# Side-chain swaps in a nanobody against a phage head-tail adaptor

The starting design is a nanobody (VHH) modelled against a phage head-tail adaptor from Burkholderiaceae. It lies across the target's strands, with CDR1 and CDR2 alongside one of them and CDR3 reaching over to the neighboring helical segments.

Target sequence: MSAALRGGTLTRGISVQTRTTQRDSFGQQVLGWIELKQVYAAIEALTGSEREAAMSISTDISHRITVRYDDIWSDPKTVATYRIVYGTRLFNVNAALNIDEANRVVELLCTEGLTYG

Starting nanobody: EVQLVESGGGVVQPGGSLRLSCAASGSTSNSFTTYWYRQAAGIERELIATIYGDGALSYVDSVKGRFTISRDNSENTMYLQMNSLRAEDTGLYYCAALSRRPSEYELYWGQGTLVTVSS

Co-folded model of the target and the binder:
């Protein structure tokens, strides 16, 4: 489904962040988040049959975030390291689906919640 | 592995300018996104400017219009041009680079260069 292509524009600015090992001001290793990219997106809560289909991936998936294709979404192991930040809202990325195999639109299946580890 | 070395820090009067450099060496071909951070005494490190892999730029509001980030790929060097400096810009300035590995990203930091804005 290409809701962003049919129903409007990708208008919400989001930060795509990845986990990295960082050191704090005291030299201790901590797991931290750093911004990899800023992109425009559509953010939609899952309902009905959309949620049922997503349960095969995870029962906690709550949102679909639609973005334009980018190579950052192509490797499932790397995608598992991502979170999405929109204002004060945080989303873990569970899967990235390349819609129509056309490398134009990617749907991110996400769980909303705190991701700080 | 990427190694980053900052330079160009110093003492400058309010309203003045400085240009910081961040020279990268090592395995720089996979660098994806590069950053300038600063840290004032008693405050957590703050991201202030970013060059994304596609060349797009981002700045925090407190430096917008005064600082300019740029990159010279032929010399593997990133720059931060700082104009209209204020006392609150005093701090250690770090560059950082995000390197893409097969299934993860790794963040590298420089050692920092000190900027002091005082009259």
């Amino acid at each position: 489904m290409s809701a962003a292509l049919r129903g409007g524009t990708l208008t919400r600015g989001i930060s795509v962040q990845t986990r990295t090992t960082q050191r704090d001001s005291f030299g201790q290793q901590v797991l931290g988040w750093i911004e990899l990219k800023q992109v425009y997106a559509a953010i939609e809560a899952l309902t009905g049959s959309e949620r049922e289909a997503a349960m095969s991936i995870s029962t906690d998936i709550s949102h679909r975030i639609t973005v334009r294709y980018d190579d950052i979404w192509s490797d499932p192991k790397t995608v598992a390291t991502y979170r999405i930040v929109y204002g004060t809202r945080l989303f873990n990325v569970n899967a990235a689906l390349n819609i129509d195999e056309a490398n134009r639109v990617v749907e991110l299946l996400c769980t909303e919640g705190l991701t700080y580890g | 592995e990427v190694q980053l070395v900052e330079s160009g820090g110093g003492v400058v009067q309010p309203g003045g300018s400085l240009r910081l450099s961040c020279a990268a060496s090592g395995s720089t071909s996979n660098s994806f996104t590069t950053y300038w951070y600063r840290q004032a005494a008693g405050i957590e490190r703050e991201l202030i400017a970013t060059i994304y892999g596609d060349g797009a730029l981002s700045y925090v509001d407190s430096v917008k219009g005064r600082f300019t980030i740029s990159r010279d790929n032929s010399e593997n060097t990133m720059y931060l041009q700082m104009n209209s400096l204020r006392a609150e810009d005093t701090g250690l300035y770090y560059c950082a680079a995000l390197s893409r590995r097969p299934s993860e990203y790794e963040l590298y930091w420089g050692q920092g260069t000190l900027v002091t804005v005082s009259s």

Numbering is sequential along each chain and follows no antibody scheme. The target strand running from Ile34 to Gln38 is central to the site, meeting the nanobody's Thr33, Tyr35, Tyr52 and Leu98. Further along CDR3, Arg100 and Ser103 touch helical residues, Tyr105 spans strands and helix, and Leu107 rests on the strands.

Nothing here is measured in a lab: both the structures and the effect of each swap come from computational prediction. Each mutant is made from the best design so far, called the template, and compared with it.

## Tyr52→Thr

In CDR2, Tyr52 lies along the target from Glu35 to Gln38 and hydrogen-bonds to the residues at both ends of that stretch. Swapping it for threonine is predicted to diminish binding sharply. The mutant has no reliable docked position, so its contacts cannot be read. Threonine keeps a hydroxyl, but it is probably too short to reach the same partners or cover the strand.

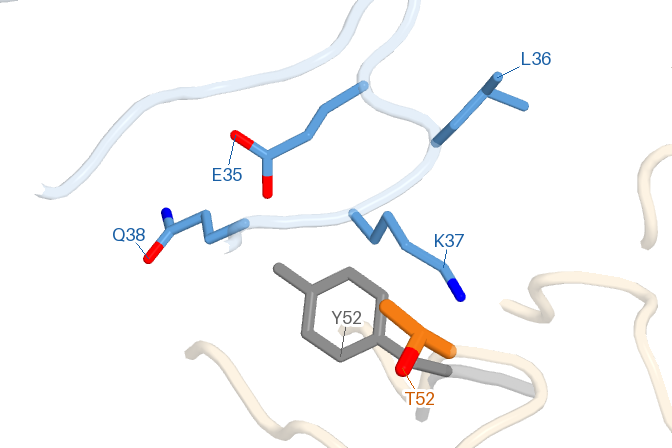
Tyr52→Thr, with the old side chain in gray, the new one in orange, and target residues Glu35, Leu36, Lys37 and Gln38 in blue. Throughout, dashed lines are the polar contacts of just the one model drawn; some don't hold up in repeat predictions, and the text doesn't count them.

## Leu98→Ile

Leu98 of CDR3 sits against the target's hydrophobic Ile34 and Leu36. The swap to isoleucine is computed to be unfavorable, and it leaves the nanobody's placement uncertain. Since size and hydrophobicity are essentially unchanged, shape is the likely issue: isoleucine branches closer to the backbone and may fit this patch less well.

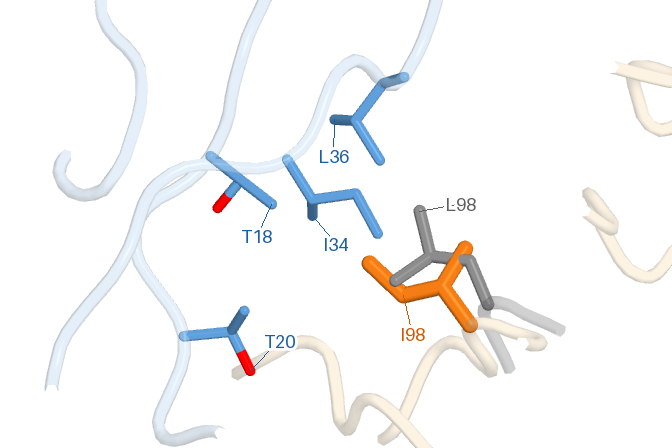
Leu98→Ile beside target residues Thr18, Thr20, Ile34 and Leu36.

## Arg100→Ser

The nanobody's Arg100 forms a salt bridge with Asp71, in a target helix, and also hydrogen-bonds to that residue's backbone. Serine here is computed to be strongly unfavorable. No dependable complex emerges, but a short, neutral side chain could hardly replace arginine's reach and charge, so CDR3 presumably loses a tether to the helix.

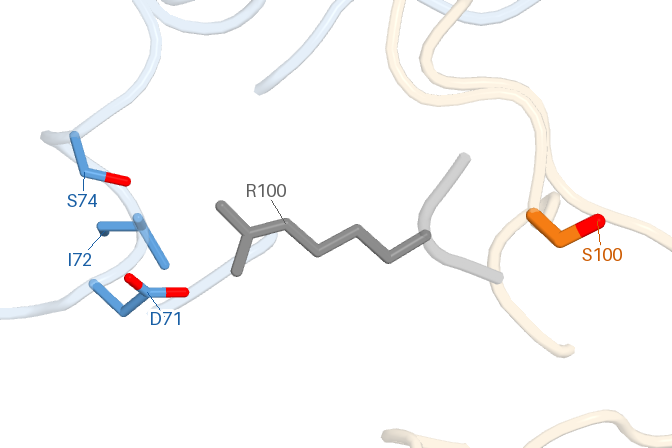
Arg100→Ser, laid onto the template's pose, with target residues Asp71, Ile72 and Ser74.

## Leu107→Val

Near the end of CDR3, Leu107 covers a strand surface formed by the target's Thr20, Gln22 and Ile34. Shortening it to valine is predicted to diminish binding greatly, and the resulting pose is too doubtful to interpret. Valine is still hydrophobic, which suggests that the side chain also needs leucine's length to reach this surface.

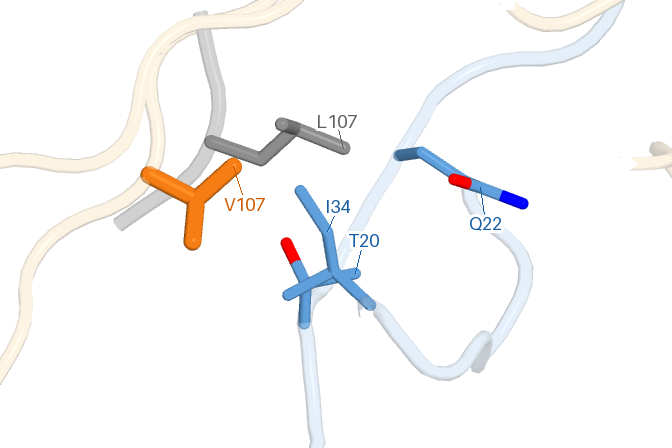
Leu107→Val next to target residues Thr20, Gln22 and Ile34.

## Tyr35→Arg

Tyr35 of CDR1 leans on the target's Ile34 and Glu35 and hydrogen-bonds to the backbone of that glutamate. With arginine in its place, the computed effect is highly unfavorable. The mutant cannot be placed with confidence. Although arginine could in principle pair with a glutamate, its flexible, charged chain is probably a poor substitute for a rigid ring that holds a hydroxyl against the strand.

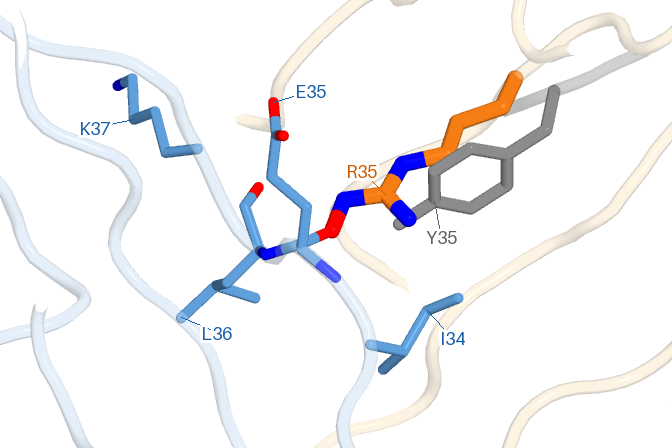
Tyr35→Arg with the target's Ile34, Glu35, Leu36 and Lys37.

## Tyr52→His

This mutant puts histidine in place of the CDR2 tyrosine that covers the central strand and bonds to the target's Glu35 and Gln38. The swap is predicted to diminish binding severely, with no trustworthy pose to inspect. Taken with the threonine result, it suggests that neither a hydroxyl nor a smaller polar ring is enough, and that the site favors tyrosine's combination of breadth and reach.

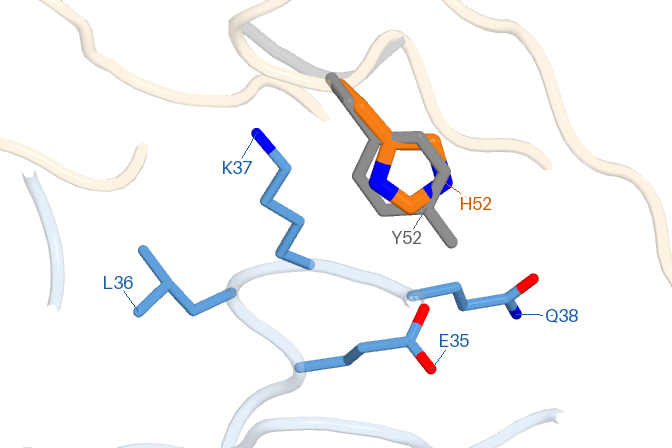
Tyr52→His, superimposed on the template's pose, with target residues Glu35 through Gln38.

## Glu104→Gly

Glu104 in CDR3 only grazes the target's Thr78. Removing its side chain with a swap to glycine is computed to be favorable, and this mutant becomes the template. Gly104 is just as marginal a neighbor of Thr78, while the nanobody's Ser103 loses its contact with the target's Lys77. The contacts therefore do not explain the gain, though shedding an unpaired charge or easing the loop's turn might.

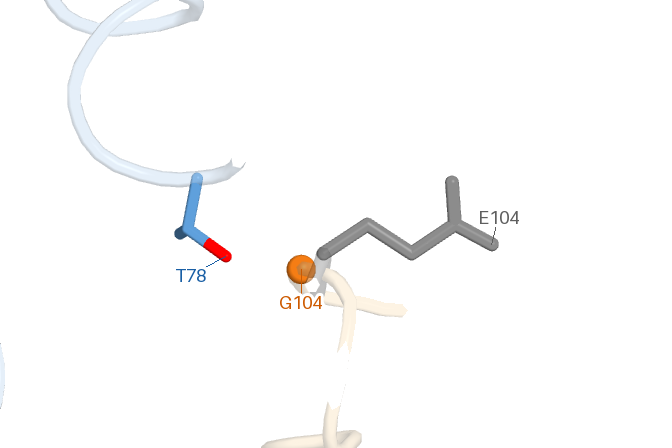
Glu104→Gly near the target's Thr78.

## Phe32→Trp

In this template, Phe32 of CDR1 has no consistent contact with the target. Enlarging it to tryptophan is predicted to diminish binding. The new ring finds no steady partner either, so the contacts offer no explanation. One possibility is that the extra bulk disturbs CDR1 next to the residues that meet the strand.

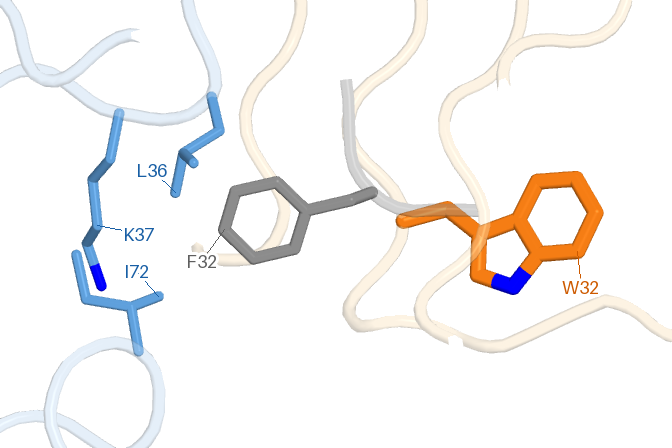
Phe32→Trp with target residues Leu36, Lys37 and Ile72.

## Thr33→Ile

Next along CDR1, Thr33 hydrogen-bonds to the backbone of the target's Leu36. Isoleucine at this position is computed to be unfavorable, and its docking is unresolved. The swap both removes a hydroxyl and adds bulk close to the strand. Either could be responsible, and this mutant alone cannot separate them.

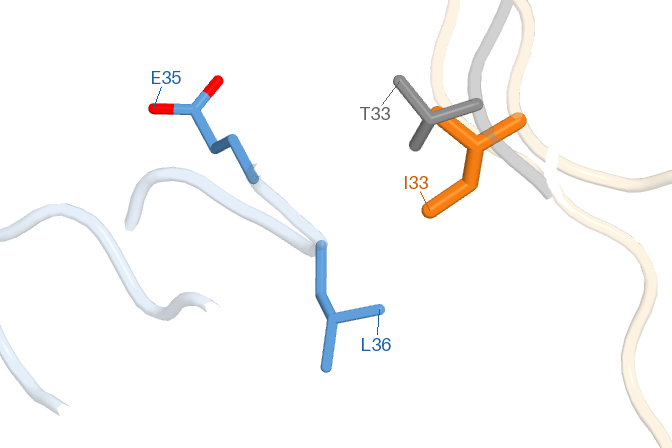
Thr33→Ile alongside the target's Glu35 and Leu36.

## Leu107→Ser

Here serine replaces the CDR3 leucine that rests on the target's Thr20, Gln22 and Ile34. The computed result is very unfavorable, and the nanobody settles into no convincing position. Being small and polar, serine probably gives up the nonpolar packing that leucine supplies, especially against Ile34.

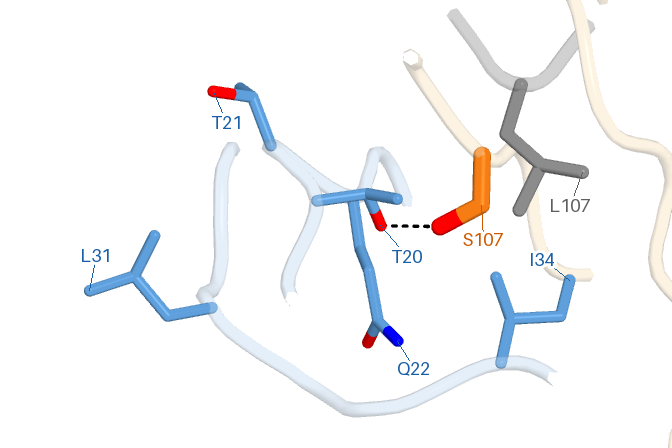
Leu107→Ser among target residues Thr20, Thr21, Gln22, Leu31 and Ile34.

## Leu107→Val on the Gly104 template

Valine again replaces Leu107 over the target's Thr20, Gln22 and Ile34, now in a loop that carries Gly104. As before, it is predicted to diminish binding steeply and gives no reliable pose. Whatever freedom glycine lends CDR3 does not appear to make up for a shorter side chain here.

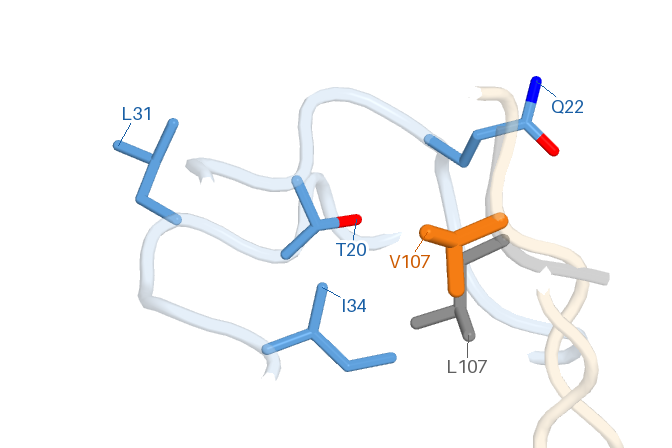
Leu107→Val with target residues Thr20, Gln22, Leu31 and Ile34.

## Tyr105→Gly

Tyr105 of CDR3 nestles among the target's Thr18, Leu36, Thr78 and Tyr82, hydrogen-bonding to the last of these. Cutting it back to glycine is computed to be heavily unfavorable. The arrangement of the complex becomes uncertain, plausibly because nothing now fills the space between strands and helix. Lost packing, the lost hydrogen bond and a looser loop could all contribute.

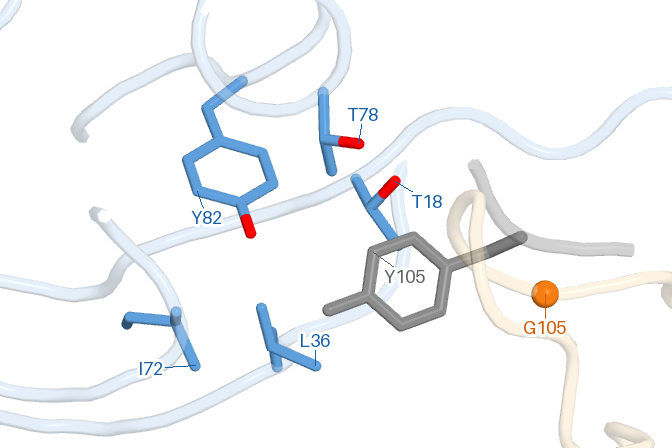
Tyr105→Gly with the target's Thr18, Leu36, Ile72, Thr78 and Tyr82.

## Gly104→Asn

The template's Gly104 makes only glancing contact with the target's Thr78. Asparagine in its place is predicted to boost binding, and the swap is carried forward. Asn104 itself just brushes the target's Thr78 and Thr81, but its neighbor Ser103 regains contact with the target's Lys77 and adds a backbone hydrogen bond to Thr78.

The benefit may thus come through loop shape. Glycine and asparagine are both uncharged, and both tolerate turn conformations that glutamate adopts less readily. Asparagine may also hold such a turn more firmly than glycine does.

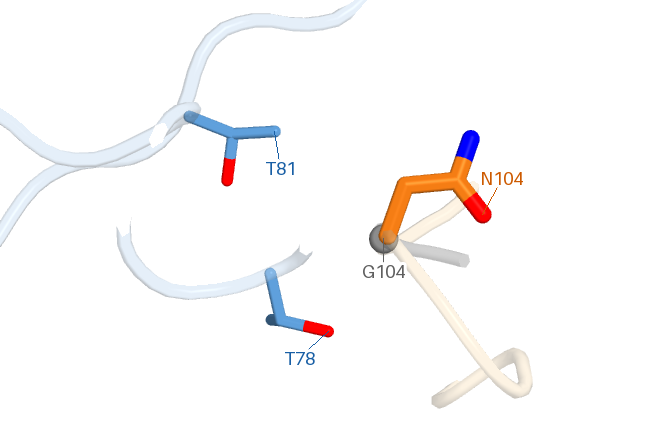
Gly104→Asn near target residues Thr78 and Thr81.

## Tyr35→Asn

In the new template, the nanobody's Tyr35 still lies against the target's Ile34 and bonds to the backbone of Glu35. A swap to asparagine is predicted to diminish binding by a wide margin, leaving no clear docking. The amide can form hydrogen bonds, but it probably falls short of the strand and offers Ile34 little surface.

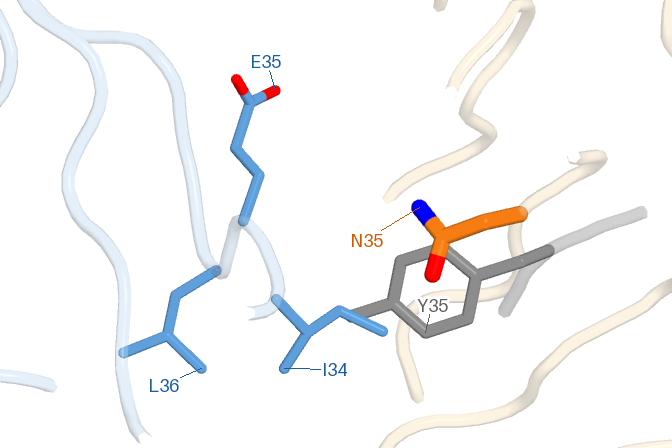
Tyr35→Asn beside target residues Ile34, Glu35 and Leu36.

## Tyr35→Phe

Phenylalanine at the same CDR1 position keeps the ring that meets the target's Ile34 and drops only the hydroxyl, the group suited to bonding with the Glu35 backbone. This swap is computed to be strongly unfavorable. The mutant's contacts cannot be assigned reliably, but so narrow a chemical change points to the hydrogen bond as important. With the arginine and asparagine results, it suggests that the site needs a polar group held just where tyrosine holds it.

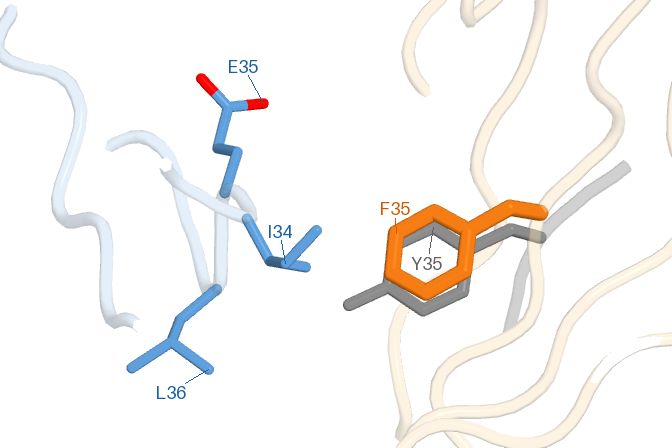
Tyr35→Phe with the target's Ile34, Glu35 and Leu36.

## Ser103→Asn

Ser103 in CDR3 touches the target's Lys77 and makes backbone hydrogen bonds with Thr78. Changing it to asparagine is computed to be roughly neutral, so the template keeps serine. Asn103 preserves the same contacts. Because the hydrogen bonding runs through the main chain, the choice between these small polar side chains probably matters little.

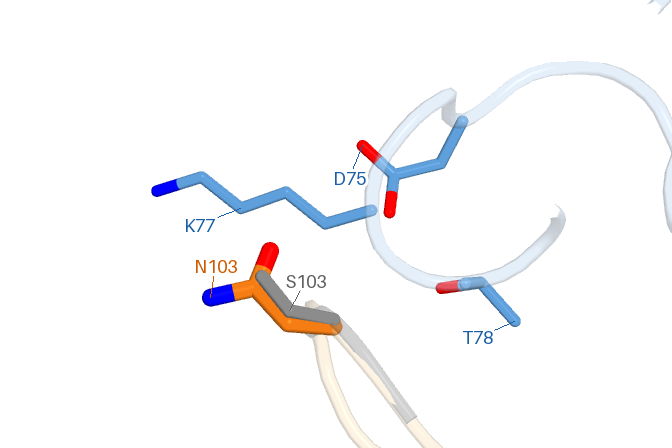
Ser103→Asn with target residues Asp75, Lys77 and Thr78.

## Thr33→Val

Valine replaces the hydroxyl of CDR1's Thr33, which bonds to the backbone of the target's Leu36, with a methyl group. The swap is predicted to boost binding and is kept. Val33 now packs against Leu36 in place of the hydrogen bond, while the nanobody's Phe32 loses a contact it has with Leu36 in the preceding template.

A nonpolar group of threonine's size seems to suit this spot. That makes extra bulk the likelier problem with isoleucine, although the two swaps are made on different templates.

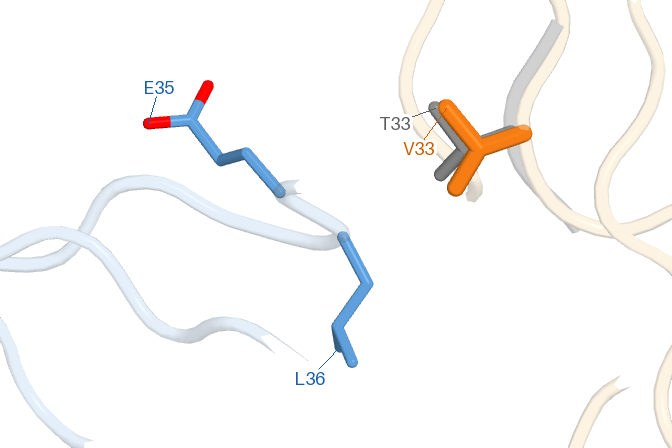
Thr33→Val next to target residues Glu35 and Leu36.

## The design with Thr33→Val and Glu104→Asn

The best design overall carries Val33 and Asn104, the latter reached by way of glycine. Together these swaps are predicted to boost binding greatly over the start, though the modelled interface is only moderately confident.

Final nanobody: EVQLVESGGGVVQPGGSLRLSCAASGSTSNSFVTYWYRQAAGIERELIATIYGDGALSYVDSVKGRFTISRDNSENTMYLQMNSLRAEDTGLYYCAALSRRPSNYELYWGQGTLVTVSS

In this complex, the nanobody's Phe32 rests against the target's Ile72, and Asp54 of CDR2 forms a salt bridge with the target's Lys37. No mutant isolates the value of either contact. The nanobody's Ser103 still touches Lys77, but its hydrogen bonding to Thr78 is not evident here.

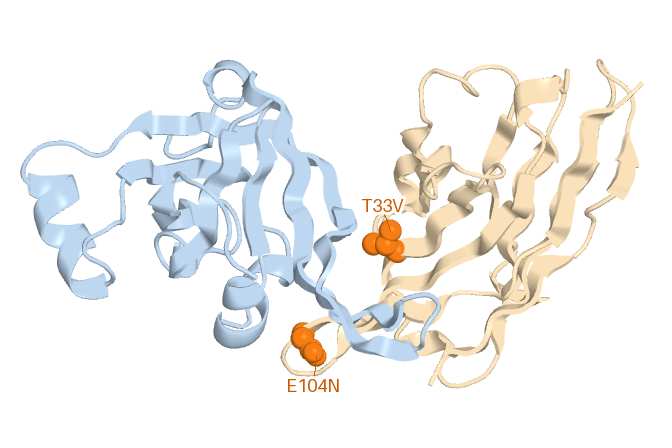
The whole final complex, with the target in pale blue, the nanobody in pale orange, and the side chains from Thr33→Val and Glu104→Asn as orange spheres.

## What this target wants from a binder

The predictions favor a binder that meets the target's Ile34 to Gln38 strand with tyrosines at positions 35 and 52, each supplying a ring for packing and a hydroxyl for hydrogen bonding. In CDR3, they favor Tyr105 between strands and helix, a long, positive Arg100 opposite the target's Asp71, and leucines at 98 and 107 around the target's Ile34.

Around that core, they prefer a compact nonpolar valine at binder position 33 and an uncharged, turn-friendly residue at 104, where asparagine is the best of those tried. Position 103 accepts serine or asparagine. They disfavor shortening the core side chains, replacing Tyr35 even with phenylalanine, trading either leucine for a β-branched residue, and adding bulk at 32 or 33.